Minibinder variants against a Mor transcription activator family protein

The target is a Mor transcription activator family protein from Gammaproteobacteria.

Target sequence: MRLDVQQLPGSLREVIDVIGIDATLRLVEHLGGTRLYIPEAITPEHPVVAMLGHHNGFALAERFGGEQLLLPRCIAAVRAVRDASIRAQRAGGASTKKLALSHGLTERQIYAILAGGEEEESPQQELL

Starting binder sequence: QDFSDMDYEDAKEAVILAEAIIKQLKKSGKPVSKKHMKELYSLLREFKRLRRKLKKELEEANQ

Folding the sequences together gives this model.
Amino acid sequence: MRLDVQQLPGSLREVIDVIGIDATLRLVEHLGGTRLYIPEAITPEHPVVAMLGHHNGFALAERFGGEQLLLPRCIAAVRAVRDASIRAQRAGGASTKKLALSHGLTERQIYAILAGGEEEESPQQELL
Amino acid sequence: QDFSDMDYEDAKEAVILAEAIIKQLKKSGKPVSKKHMKELYSLLREFKRLRRKLKKELEEANQ
Repeated sequence: MRLDVQQLPGSLREVIDVIGIDATLRLVEHLGGTRLYIPEAITPEHPVVAMLGHHNGFALAERFGGEQLLLPRCIAAVRAVRDASIRAQRAGGASTKKLALSHGLTERQIYAILAGGEEEESPQQELL
Repeated sequence: QDFSDMDYEDAKEAVILAEAIIKQLKKSGKPVSKKHMKELYSLLREFKRLRRKLKKELEEANQ
């Protein structure tokens, strides 16, 4: 159980245990460097539920309700691990649609990662 | 890739992320090419190296 007394950093190990590594990578990529408050009574409209899905969002609330998670700011590391995992999973037979869904990316982004190029930013679209 | 902007806490979490992916792939039972596993282990080594370096820097700063 992580106790967050405002200034204590959390361990991603506990988060991974609750929602799995793929959802954890998505969470840190989108919210890294922030303090994330997890309500005890989370609702389907909460951004975490929208991002991670019903099961994972409510699982976080069950484990971390009423706490703050300090998410690391390590976007280059997160992306490197994510991309390497995507390449490995594809080599193991995973479809591009399944990879897109599990990582919260578009299939276009999956194809870019598989080609070895830089990925497009997952949660952001081109402003023009 | 350039990971030099991570602080010690970031490097600790990067190690956790790399270890978790490697563990998941090993448990999946699906074939994974040696090339792709080598890529993940290379990342893990780099993050561990940074974690050690940053820990030493923090210890020296606290003396």

All structures and binding effects described here are computed, not measured.

1. In the starting binder, loop residue V32 rests on target A88, and L43 in helix 2 meets target A80 and V81. What do the replacements V32I and L43F do together? Prediction: affinity increases. F43 adds target A84 to its contacts, while I32 only grazes A88. The aromatic ring may cover this alanine-rich surface better, though neither replacement is tested alone. This variant becomes the template, the best design so far, on which further variants are built and against which they are judged.

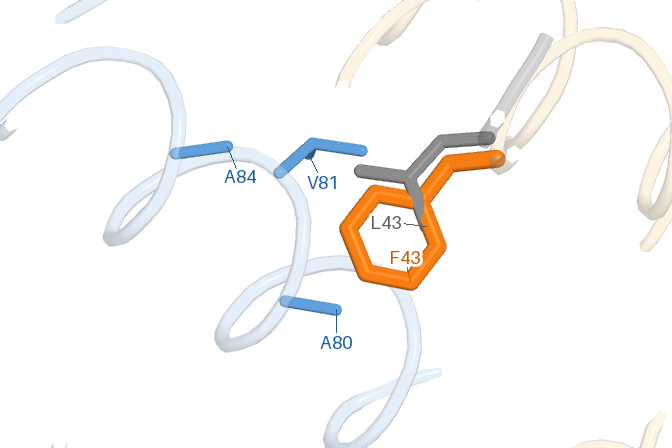
L43F beside target A80, V81 and A84, with the old side chain gray, the new one orange and target residues blue. Only one of the repeated predictions is pictured each time, with dashes for its possible hydrogen bonds; the text goes by what most predictions agree on, which may be fewer bonds.

2. Binder F3, in the N-terminal loop, lies across target A76, A77 and A80. How does F3V fare? Prediction: binding is greatly reduced. The variant cannot be placed on the target with confidence, so its contacts are unknown. Valine is probably too short to cover these alanines as the ring does. The template keeps F3.

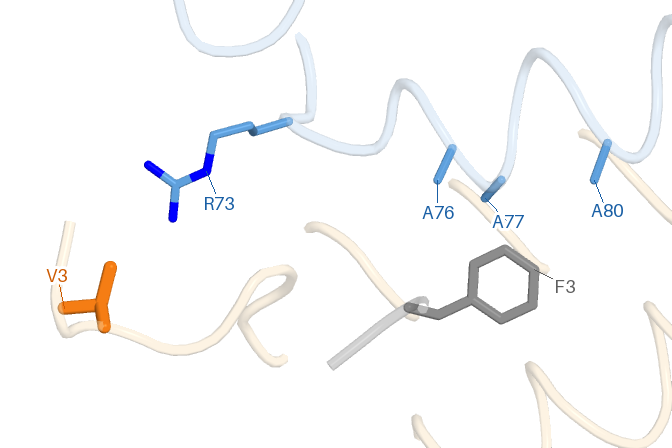
F3V superimposed on the template's pose, with target R73, A76, A77 and A80.

3. Binder E13 in helix 1 touches target L12 and P72 and hydrogen-bonds to the L12 backbone; E39 in helix 2 meets target A84 and forms a salt bridge with R87. What follows from E13K with E39D? Prediction: affinity decreases sharply. K13 keeps the packing without the hydrogen bond, and D39 makes no lasting target contact. Lysine's side chain cannot accept a hydrogen bond, and aspartate may be too short to reach R87, so either loss could matter. The template stands.

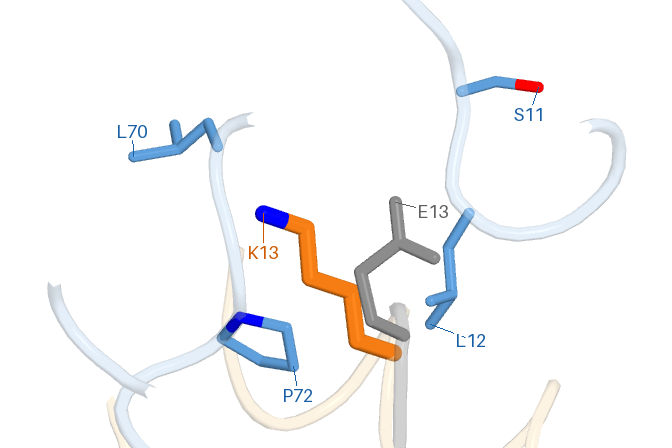
E13K with target S11, L12, L70 and P72.

4. Binder F3 covers target A76, A77 and A80, while E39 touches target A84 and pairs with R87. What is the effect of F3L plus E39V? Prediction: the variant underperforms in silico by a wide margin. No reliable binding pose emerges. Losing the ring, the charge or both could be responsible, and neither replacement is kept.

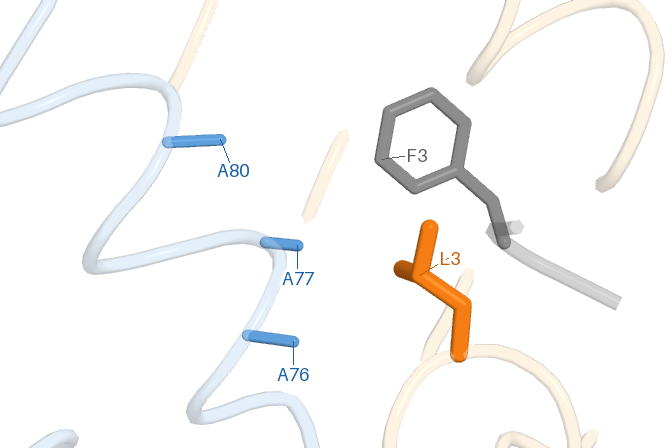
F3L with target A76, A77 and A80.

5. Binder I21 in helix 1 sits among target I21, L25, V81 and S85. What does I21V do? Prediction: binding is improved. V21 retains all these neighbours except target L25, and binder F43 loses contact with target V81. The contacts alone do not explain the gain, but a smaller side chain may fit this hydrophobic site with less crowding. V21 joins the template.

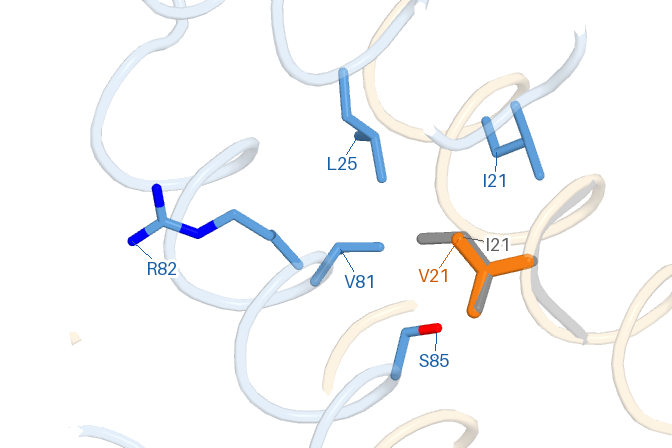
I21V among target I21, L25, V81, R82 and S85.

6. Binder S33, in the loop between the helices, brushes target A91, and H36 in helix 2 rests on target R87 and A88. How do S33P and H36N change things? Prediction: the pair is expected to enhance affinity. P33 settles against A91, while N36 keeps only A88. Proline may stiffen the loop and offer a nonpolar surface, but its effect cannot be separated from that of N36. Both are carried forward.

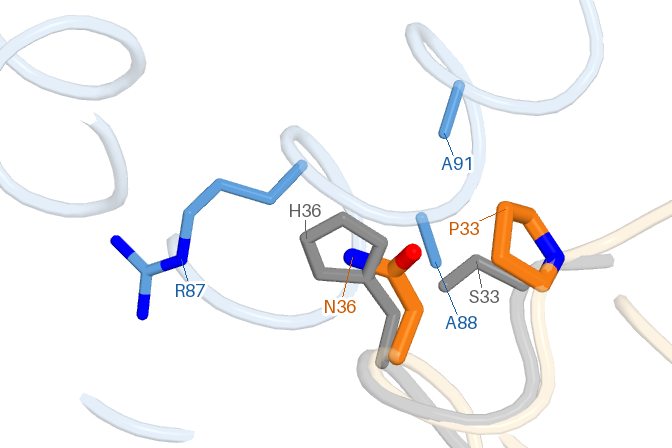
H36N and S33P with target R87, A88 and A91.

7. Binder A20 in helix 1 faces target I16 and I21. What happens with A20Q? Prediction: binding is essentially unchanged. Q20 touches the same isoleucines, suggesting that a longer side chain fits but its amide finds no useful partner. The template keeps A20.

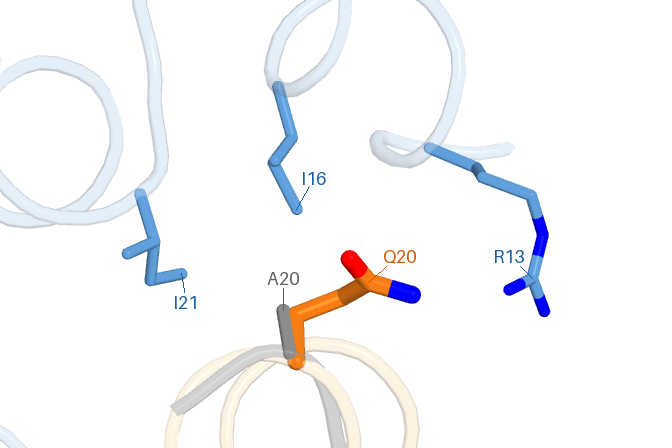
A20Q with target R13, I16 and I21.

8. Binder V21 contacts target I21, V81 and S85, and loop residue P31 skims target A91 and G92. What comes of V21A with P31K? Prediction: affinity stays about the same. A21 and K31 touch those respective neighbours only lightly. Binder Q24 gains a hydrogen bond to target Q89, which may offset the thinner packing, and binder D10 loses target P72. Neither replacement is adopted.

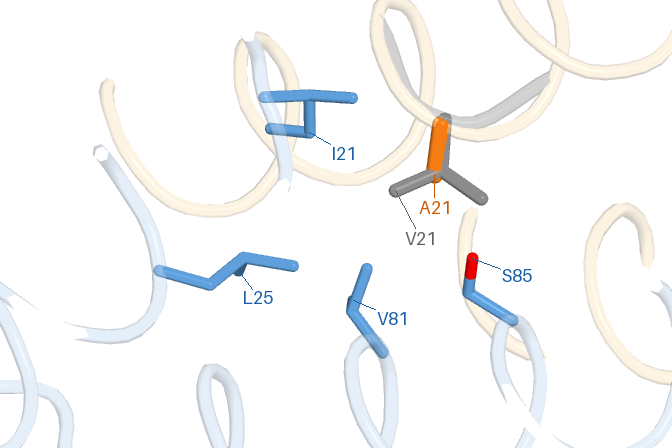
V21A with target I21, L25, V81 and S85.

9. Binder loop residue M6 lies against target C74 and A77; E13 meets target S11, L12 and P72 and hydrogen-bonds to the L12 backbone. How does M6D with E13L compare? Prediction: binding is strongly reduced. D6 trades its packing for a salt bridge with target R73, L13 keeps only packing against L12 and P72, and binder F3 leaves its alanine patch. The new charge pair apparently cannot make up for the lost nonpolar contacts and hydrogen bond. The template is retained.

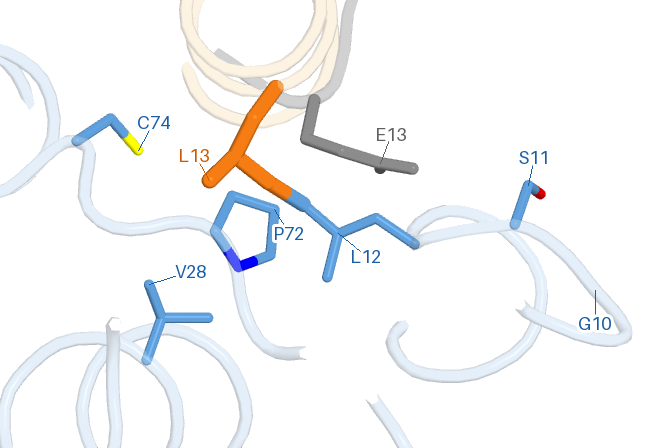
E13L with target residues including S11, L12, P72 and C74.

10. Binder L17 in helix 1 touches target L12 and L25, and N36 touches target A88. What do L17M and N36F bring? Prediction: the variant roughly matches the template in silico. M17 additionally reaches target I21, V28 and V78, and F36 adds target R87 and A91. The wider contact brings no clear predicted benefit, for reasons the contacts do not reveal. L17 and N36 stay.

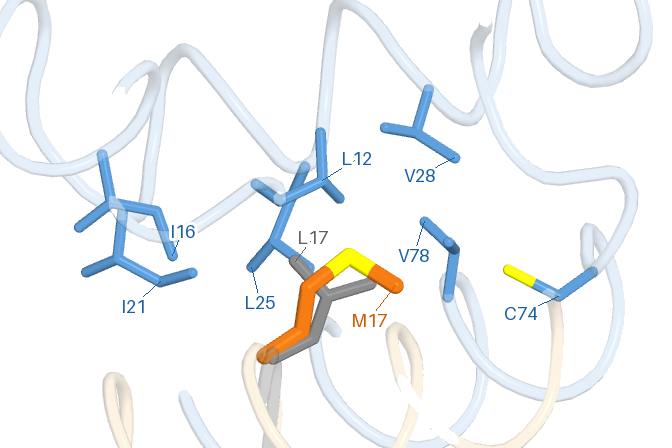
L17M with target residues including L12, I21, L25, V28 and V78.

11. Binder V21 lies between target I21, V81 and S85. What is the result of V21Y? Prediction: affinity decreases steeply. Y21 gains target L25 and a hydrogen bond to target D22 but loses V81, and binder Q24 parts from target I21. The ring is probably too bulky, consistent with valine outperforming isoleucine here in silico. The template keeps V21.

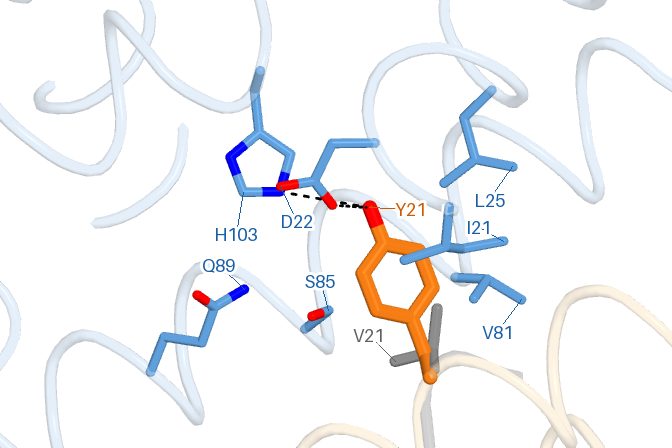
V21Y with target residues including I21, D22, L25, V81 and S85.

12. Binder L25 in helix 1 leans on target A88 and Q89. How does L25V perform? Prediction: binding is about the same. V25 reaches only A88, while binder Q24 hydrogen-bonds to target Q89 and binder K30 meets target G92. These additions may compensate for the shorter side chain. The replacement is not kept.

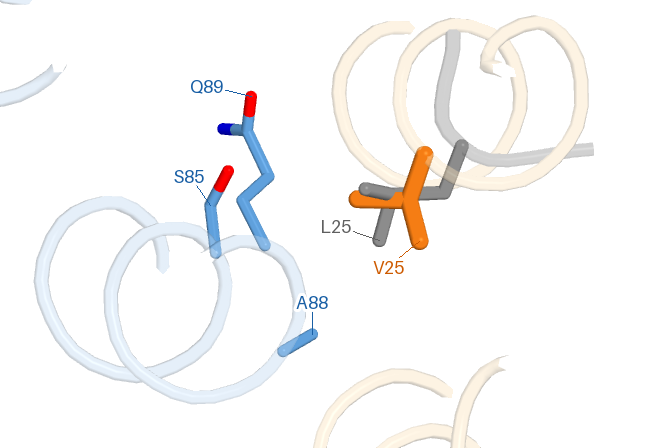
L25V with target S85, A88 and Q89.

13. Binder I16 in helix 1 contacts target L12 and R13, and V21 contacts target I21, V81 and S85. What if I16L and V21A are combined? Prediction: little change in affinity is expected. L16 shifts to target R13 and I16, and A21 again only grazes its neighbours. The hydrogen bond from binder Q24 to target Q89 reappears and binder L17 reaches target I21, perhaps balancing the loss. The template remains as it is.

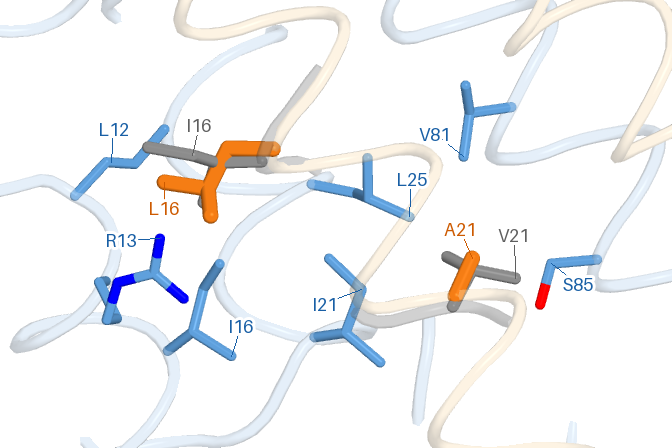
V21A and I16L with target L12, R13, I16, I21, L25, V81 and S85.

14. Binder P33 rests on target A91, while K35 in helix 2 has no persistent target partner. What do P33A and K35G do? Prediction: the pair is expected to reduce affinity. Neither new residue holds a target contact, and binder L25 and I32 both lose target A88, although binder N36 gains target A91 and binder L40 gains target V81. Removing proline and placing glycine in a helix could each loosen this region. Both replacements are set aside.

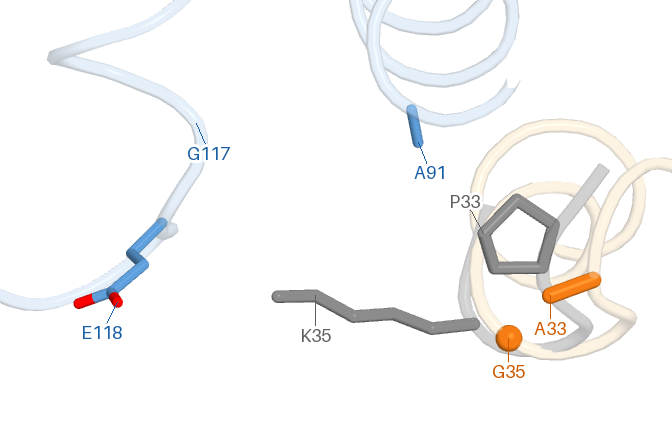
P33A and K35G with target A91, G117 and E118.

15. Binder D5 in the N-terminal loop makes only glancing contact with target R73. Does D5A matter? Prediction: binding is effectively unchanged. A5 hydrogen-bonds to R73 through its backbone, and the acidic side chain seems dispensable. D5 stays in the template.

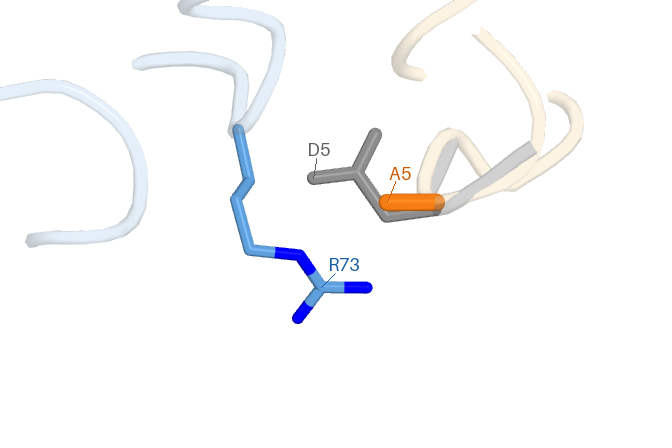
D5A with target R73.

16. Binder K35 has no stable target contact, and F43 covers target A80 and A84. How does K35A with F43W fare? Prediction: affinity holds roughly steady. A35 likewise has no partner, W43 touches only A80, and binder F3 loses A80. The larger ring appears to be tolerated without covering more of the target. Neither replacement is carried forward.

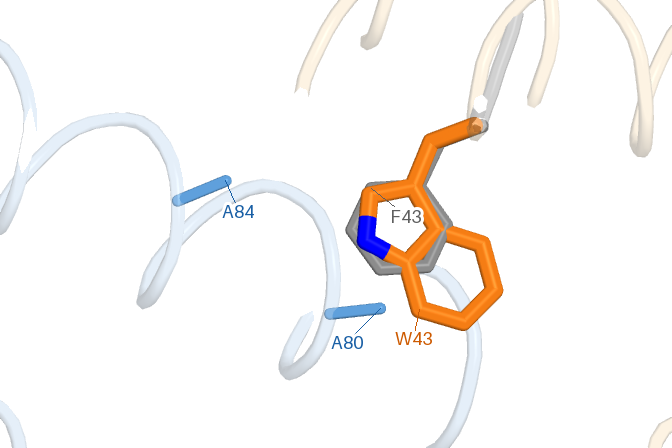
F43W with target A80 and A84.

The best design overall is variant 6, which carries I21V, V32I, S33P, H36N and L43F. Its predicted binding is greatly improved over the starting binder, and its interface is modelled with confidence.

Final binder sequence: QDFSDMDYEDAKEAVILAEAVIKQLKKSGKPIPKKNMKELYSFLREFKRLRRKLKKELEEANQ

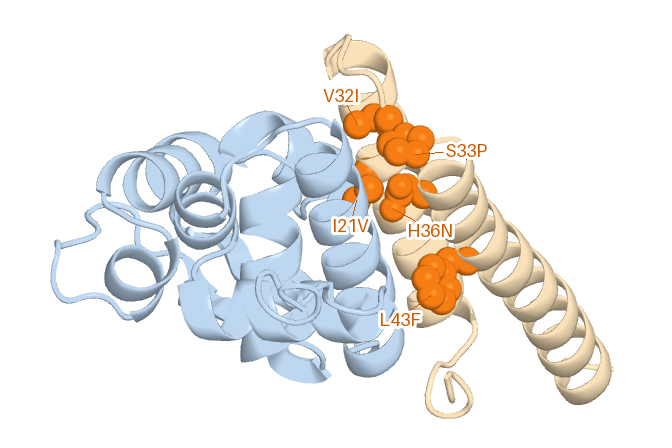
The final complex, with the target pale blue, the binder pale orange and side chains that differ from the start as orange spheres.

The predictions favor a binder that lays nonpolar side chains along the target's alanine-rich helix, from A76 to A91. Binder F3 has the clearest need for a large side chain, with phenylalanine favored over valine, and M6, L40, F43 and F47 extend the coverage. Binder I16, L17 and A20 cover the neighbouring patch around target L12, I16 and I21 and tolerate some variation. Binder position 21 is best served by a small hydrophobic residue: valine is preferred to isoleucine, and alanine is tolerated in the combinations tried.

Around this core, the predictions favor glutamates at binder positions 13 and 39, for the target's L12 backbone and R87 respectively, and P33 with N36 near the start of helix 2, though all this evidence comes from paired replacements. They argue against shrinking binder F3, putting a bulky ring at position 21, giving up M6 and E13 together, or combining the loss of P33 with a glycine at position 35. An extra contact, even a hydrogen bond or salt bridge, does not by itself raise predicted affinity.